Editing an antibody Fv against a DUF7448 domain-containing protein

The target is a DUF7448 domain-containing protein: MRIKEINDYYILFDNGGILTYSHEQDCCENNYADFKAIDDIAKACEFNEFLIFEEVAGSGFRFGNVGKMVFVPCYSEQNGYYSSMIEIIYNGERVTWVECELIEYD

The starting Fv, numbered sequentially along each chain: VH: QITLKESGPTLVKPTQTLTLTCTVSGFSLTSHSVNWIRQPPGKALEWLGVINHLGRTRYNAAFMSRLTITKDNSKNQVVLTMNNMDPVDTATYYCARLVSKSPDGDESYWGQGTLVTVSS VL: DIQMTQSPSSLSASVGDRVTITCKASQDIYKVLAWYQQKPGKAPKLLIYDASTRATGVPDRFSGSGYGTDFTFTISSLQPEDIATYFCQQLYGYSWTFGQGTKLEIK

Folding the sequences together gives this model.
Amino acid sequence: MRIKEINDYYILFDNGGILTYSHEQDCCENNYADFKAIDDIAKACEFNEFLIFEEVAGSGFRFGNVGKMVFVPCYSEQNGYYSSMIEIIYNGERVTWVECELIEYD
Amino acid sequence: QITLKESGPTLVKPTQTLTLTCTVSGFSLTSHSVNWIRQPPGKALEWLGVINHLGRTRYNAAFMSRLTITKDNSKNQVVLTMNNMDPVDTATYYCARLVSKSPDGDESYWGQGTLVTVSS
Amino acid sequence: DIQMTQSPSSLSASVGDRVTITCKASQDIYKVLAWYQQKPGKAPKLLIYDASTRATGVPDRFSGSGYGTDFTFTISSLQPEDIATYFCQQLYGYSWTFGQGTKLEIK
């Protein structure tokens, strides 16, 4: 399968598979996966349907097949008071938790 | 059981560098931040700074020119270094894991504190 | 930096009284405020965070409220063991500043 569409909120595969993230919002943090960071390599990516997901704590996550993994950076924009966690969801199921990279307010 | 304990000299001369070590137990420095807070005798608490689980720091602007916080995750130690000590820096120094919205963050844990006297 | 101003600086009350302490932030901190109790010679103990959420094991006579810049801490029925200094702390900003404290005494 190949990546069909990438936006701020999801990666859509050509077989209808969808990769997204979820975060329970508090007042003042912004936690997200930067799916657009892989936009330049998306056309070159082809995977079998059995994706592996792997947290890279404090940075993001990898997904793909053995020997063919793609890194998605994840960020938490906050002051350190809030949770920096997001859950990664593939086809409606949580596949991993990710501790995002902490970014302080500008 | 979560504990933090401050150790180091209790008497420092003006202009000298203070080095305090916070030894933690019952949690990992790779999953929680540690803060340094001080309290001059009979006065308010002053937040000095924090080192997060990834080793990144934030400092109170009033102290940042002479303050460094470092850690060694394998030794469960967080180290405060404060240069150019002055008698006004006489205070009880605490290390603490403060409340946060992270998992396991709904409580604070403080060391007992150590009084540091800066006197000529 | 965000300045936190507590009122009153000191307070004397009788056992069973309702006690109210206020804290004012120099700018909007939403609900990101904690309240601490500190007894002489001891480290502070967390009572309230997020303006109104009691920490684990804190008696329900302690409560907090507020949003934005104006915050209130209340002891509904003062007990003898509540003699302490009380501090607010904001956790919204870059520096996590404390109020100057309110010393509570029993008449």

All structures and outcomes here are computed predictions, and none has been tested by experiment.

1. What comes of VL L91->Y/Y94->P, when L91 rests on target Y81 and hydrogen-bonds through its backbone to target N79, while Y94 has no lasting contact? The variant ranks far worse than the start, which remains the template, the best design so far. It cannot be placed reliably on the target. Tyrosine may crowd target Y81, or proline may distort CDR-L3.

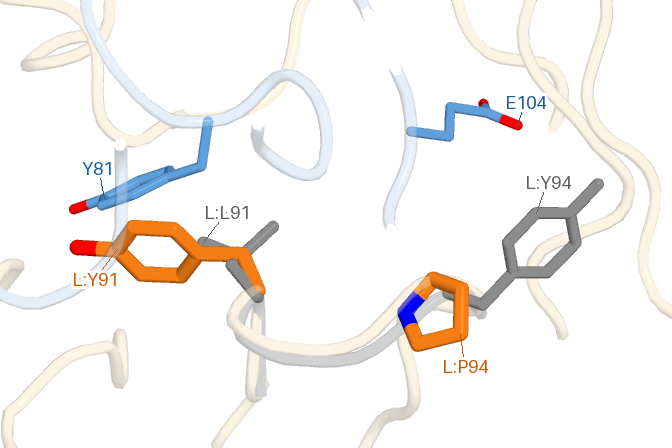
VL L91->Y/Y94->P is overlaid on the earlier pose near target Y81 and E104, with old side chains gray, new ones orange and target residues blue. Dashes in these pictures mark polar contacts in a single prediction; the text counts only contacts that most of the models share.

2. How does VH L54->M with VL Y30->D fare, given that L54 has no stable partner and Y30 lies against target C27 and C28? It scores above the template and replaces it. VH M54 reaches target E101, VH N52 meets target L102, and VL D30 keeps target C27. Target D26 loses its salt bridge to VL K31, but also its like-charged neighbor VL D50. Methionine's reach or reduced repulsion may explain the gain.

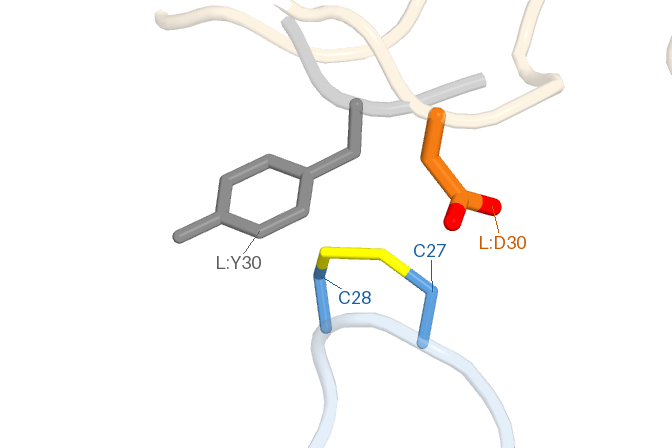
VL Y30->D is shown with target C27 and C28.

3. VH N52 touches target L102 and hydrogen-bonds to E104, while VH S102 grazes target Y81, Y82 and S83, so what does VH N52->W/S102->T do? The ranking is about level, and the template stays. Tryptophan covers target N79, G80, L102 and E104, threonine meets target S83, and VH H53 hydrogen-bonds to target E99. Losses may offset this, as VH R58 gives up its bond to target N79 and VH S100 leaves target Y81.

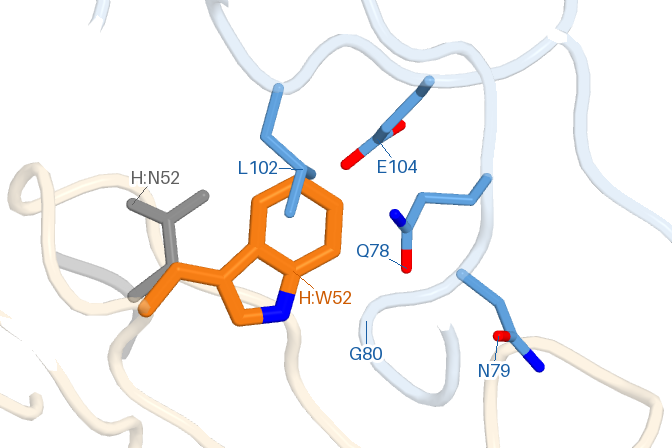
VH N52->W is shown with target Q78, N79, G80, L102 and E104.

4. What about VH R56->A/S100->I with VL L91->M, where R56 skims target E104, S100 and L91 touch target Y81, and L91's backbone bonds to target N79? Predicted affinity falls sharply, and the edits are dropped. No dependable binding arrangement emerges, so contacts cannot show which edit is responsible.

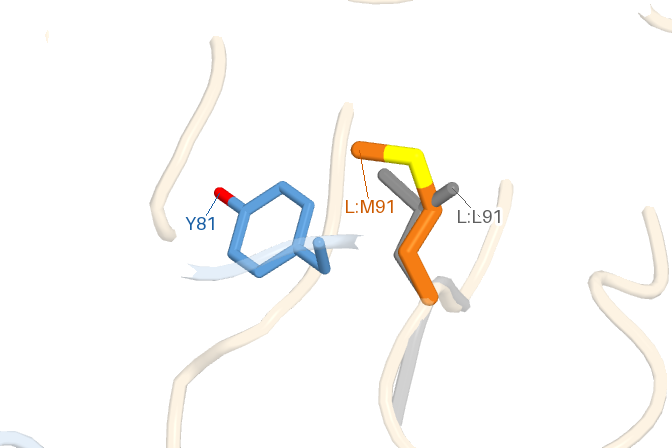
VL L91->M is overlaid on the earlier pose beside target Y81.

5. What follows from VH N52->R/P103->A with VL Y94->N, when N52 engages target L102 and E104, P103 has no regular contact, and Y94 brushes target D106? This variant is inferior by the score and is set aside. Arginine keeps target L102, forms a salt bridge with E104 and bonds to the N79 backbone. VH A103 stays free, and VL N94 only grazes target N79. These reasonable-looking contacts do not explain the decline.

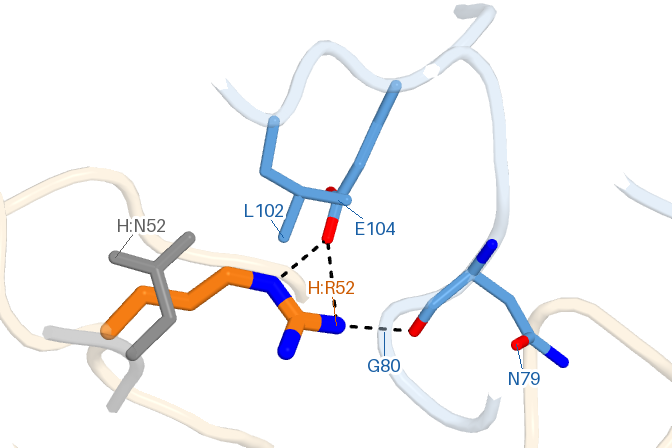
VH N52->R is shown with target N79, G80, L102 and E104.

6. With VH M54 against target E101 and VL V32 against target Y81, what is the effect of VH M54->V plus VL V32->F? The pair scores far below the template, which stands. Its placement on the target is uncertain. Phenylalanine may be too bulky beside target Y81, or valine too short to reach E101.

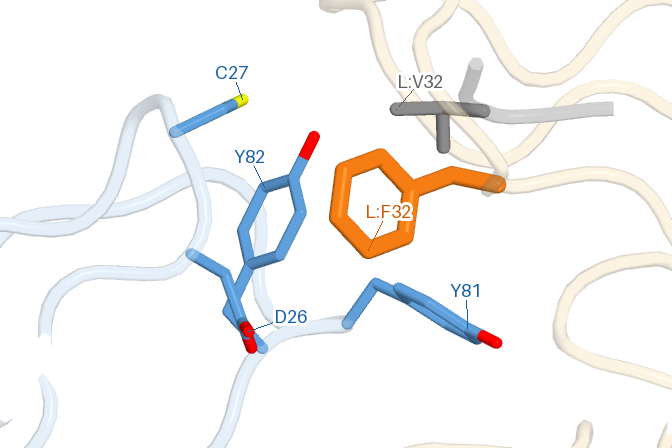
VL V32->F is shown with target D26, C27, Y81 and Y82.

7. How does VH H53->R/S100->D with VL V32->I compare, where H53 leans on target L102 and the other two on target Y81? It ranks better and becomes the template. VH R53 keeps target L102 and adds a salt bridge to E99 and hydrogen bonds to S84 and the C100 backbone. VH D100 stays on target Y81, while VL I32 spans target Y81 and Y82. Arginine's long, charged side chain plausibly helps, though no edit is tested alone.

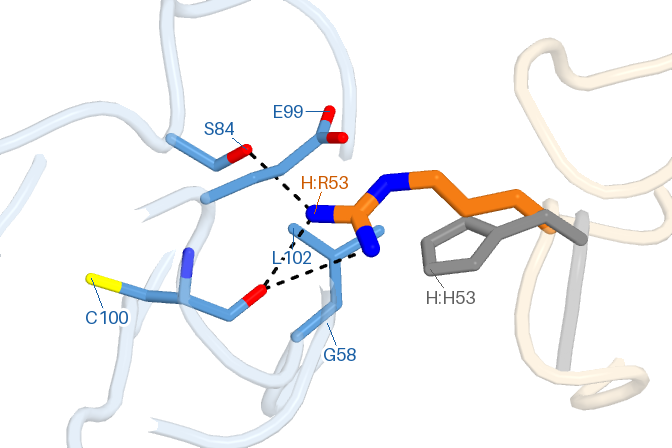
VH H53->R is shown with target G58, S84, E99, C100 and L102.

8. What does VL Y49->F/Y92->V bring, when framework Y49 hardly meets target Y81, and Y92 covers target C27 and C28 while its backbone bonds to N79? Predicted affinity falls steeply, so the template is kept. VL F49 remains marginal. VL V92 keeps the backbone bond but loses both cysteines, and VL Y94 comes away from target N79 and Y105. The ring at VL 92 may both cover the cysteines and steady its own loop.

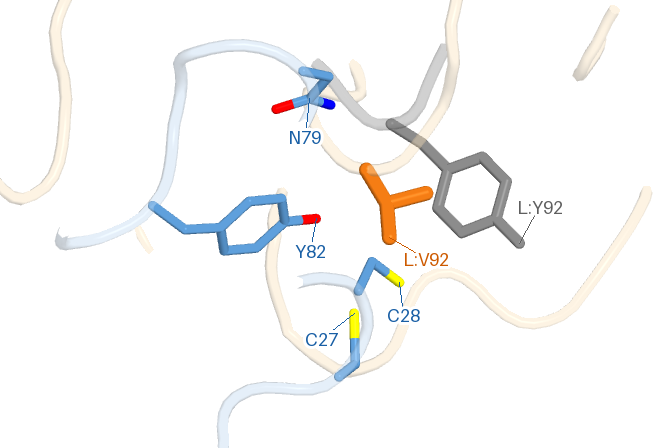
VL Y92->V is shown with target C27, C28, N79 and Y82.

9. VH D100 sits on target Y81 and VL Y94 on target Q78, N79 and Y105, so how does VH D100->V with VL Y94->K fare? It is far inferior by the score and is discarded. Valine still touches target Y81, but lysine shifts to target D106, bonding to its backbone, and VH K101 loses target Y82. A flexible lysine probably cannot replace tyrosine's broad surface, although removing the aspartate may also matter.

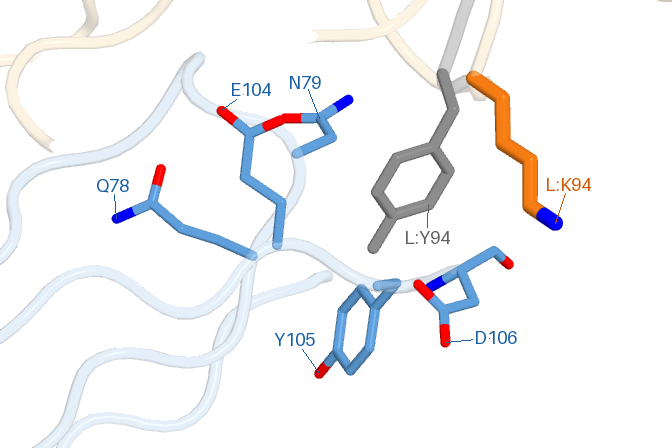
VL Y94->K is shown with target Q78, N79, E104, Y105 and D106.

10. What happens with VH S33->R and VL L91->I, where S33 has no consistent contact and L91 meets target Y81 and N79? Predicted affinity rises, and both edits enter the template. VH R33 bonds to the target G80 backbone and forms a salt bridge with E104. VL I91 preserves leucine's contacts, and VL Y94 gains a hydrogen bond to the target Q78 backbone. Added positive charge beside target E104 is a likely reason, though isoleucine may contribute.

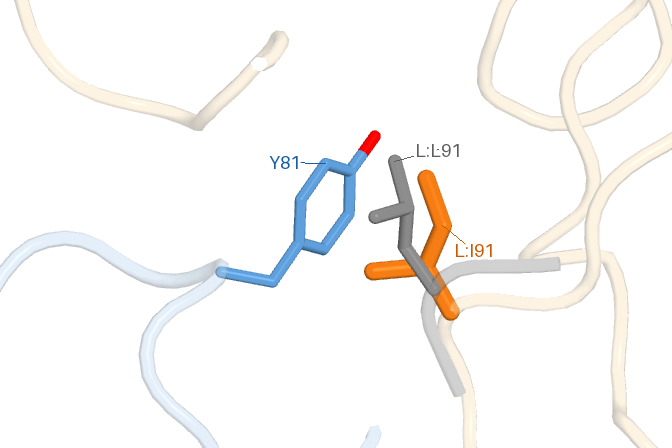
VL L91->I is shown with target Y81.

11. Where does VH D100->G with VL D30->I/Y94->L land, given that D100 touches target Y81, D30 touches target C27, and Y94 spans target Q78, N79 and E104 through D106? It ranks far worse, leaving the template in place. Isoleucine keeps target C27, but glycine scarcely reaches target Y81 and leucine retains only target Y105. VH M54 also loses target E101 and L102. Thinner packing at several sites probably accounts for the fall.

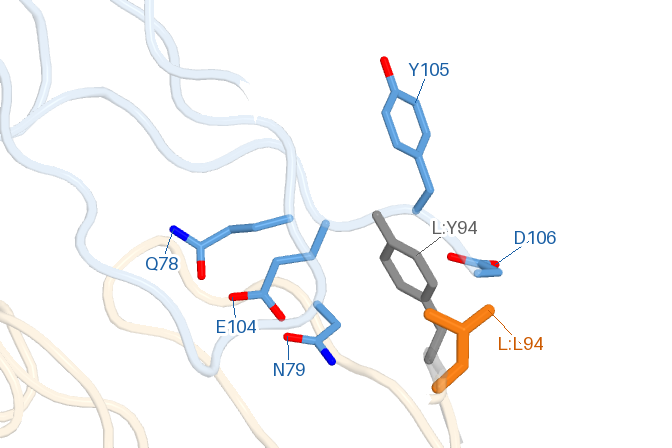
VL Y94->L is shown with target Q78, N79, E104, Y105 and D106.

12. What of VH R33->W with VL I32->G, when R33 bonds to target G80 and E104 and I32 lies against target C27 and Y81? The variant scores far below the template and is not kept. No trustworthy complex is predicted. Tryptophan cannot form the salt bridge and glycine has no side chain to pack, so either could be responsible.

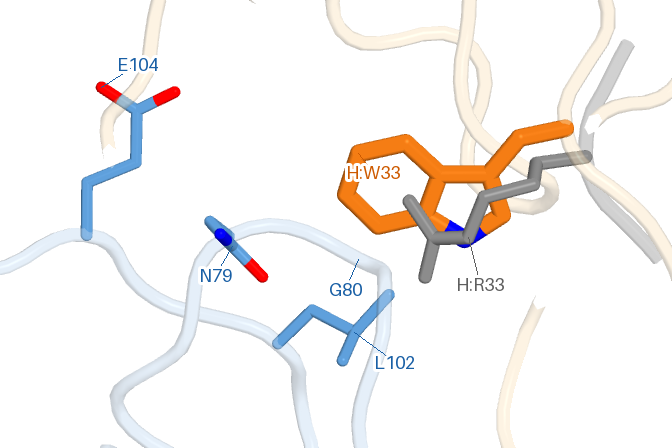
VH R33->W is shown with target N79, G80, L102 and E104.

13. VH K101 pairs with target D26 and lies along Y81 and Y82, and VL Y94 bridges the target's Q78 and Y105 loops, so what does VH K101->M with VL Y94->S do? Predicted affinity falls a long way, and the template holds. Methionine preserves the packing and a backbone hydrogen bond to target Y81, but not the salt bridge. Serine only brushes target N79 and Y105, and VH M54 loses its contacts. Both the missing charge and the missing ring may count.

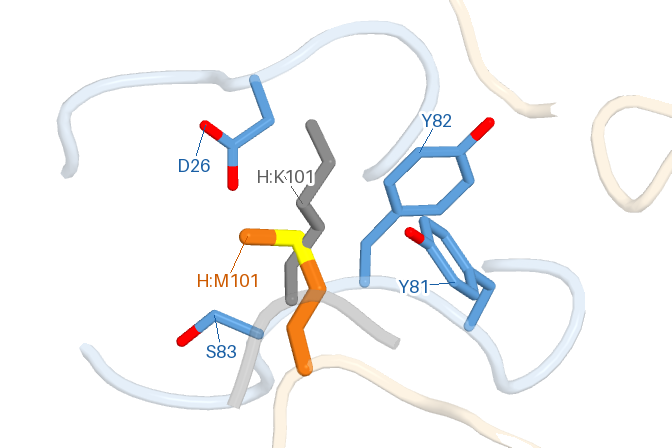
VH K101->M is shown with target D26, Y81, Y82 and S83.

14. How does VH R53->Y with VL Y94->A turn out, where R53 bonds to target S84, E99 and C100, and Y94 bridges those same loops? By the score it is far inferior, and neither edit is retained. VH Y53 keeps only target L102, VL A94 just skims target D106, and VH N52 and M54 both leave target L102. Losing arginine's polar network along with tyrosine's surface is the likely cause.

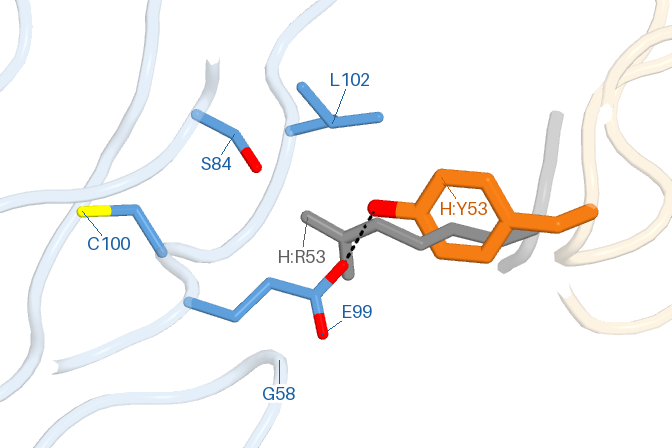
VH R53->Y is shown with target G58, S84, E99, C100 and L102.

15. What does VH D100->G with VL Y94->L give, with D100 on target Y81, Y94 across the target's Q78 and Y105 loops, and VL D30 left alone? This round ranks far worse than the template, so the fall in round 11 does not require VL D30->I. Glycine has little contact with target Y81, and leucine touches target N79, Y105 and D106 but loses the Q78 bond. VH R53 also loses its hydrogen bonds to target S84 and C100, suggesting a wider shift in fit.

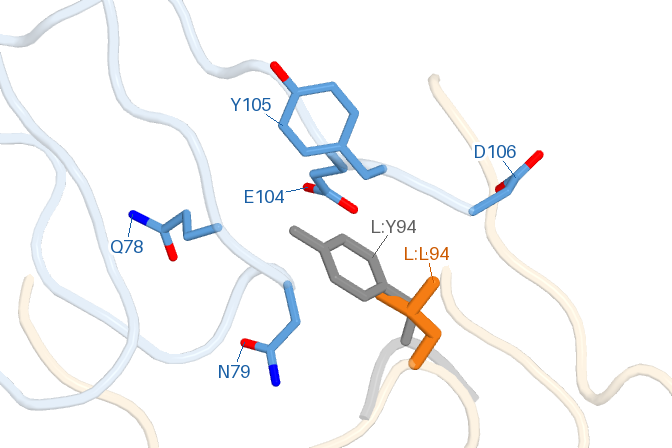
VL Y94->L is shown with target Q78, N79, E104, Y105 and D106.

The best design overall is the template from round 10, carrying VH S33->R/H53->R/L54->M/S100->D and VL Y30->D/V32->I/L91->I. It ranks far better than the start, and its interface is predicted with moderate confidence.

Its sequence: VH: QITLKESGPTLVKPTQTLTLTCTVSGFSLTSHRVNWIRQPPGKALEWLGVINRMGRTRYNAAFMSRLTITKDNSKNQVVLTMNNMDPVDTATYYCARLVDKSPDGDESYWGQGTLVTVSS VL: DIQMTQSPSSLSASVGDRVTITCKASQDIDKILAWYQQKPGKAPKLLIYDASTRATGVPDRFSGSGYGTDFTFTISSLQPEDIATYFCQQIYGYSWTFGQGTKLEIK

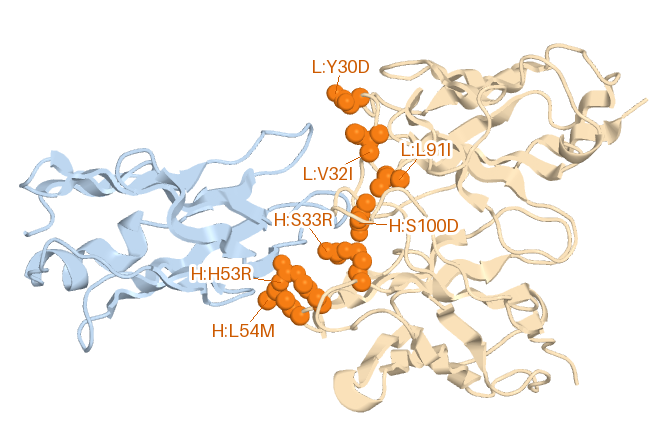
The whole final complex is shown with the target pale blue, the binder pale orange and side chains that differ from the start as orange spheres.

What does this target want from a binder? The predictions favor long, positive side chains facing its acidic residues: VH R33 and R58 at target E104, VH R53 at target E99, VH R56 at target E101, and VH K101 at target D26. Around target Y81 they favor medium, branched hydrophobic residues at VL 32 and 91, with aspartate at VH 100. They also favor VH M54 over target E101 and L102, VL Y92 over target C27 and C28, and VL Y94 between the target's Q78 and Y105 loops, while the CDR-L3 backbone hydrogen-bonds to target N79.

Because the edits come in groups, each preference is an inference. The predictions argue against replacing either CDR-L3 tyrosine, putting phenylalanine or glycine at VL 32, putting tyrosine or methionine at VL 91, using glycine or a hydrophobic residue at VH 100, or removing the positive charge at VH 33, 53 or 101. Extra contacts alone are not enough, since neither variant with a larger side chain at VH 52 ranks better than its template.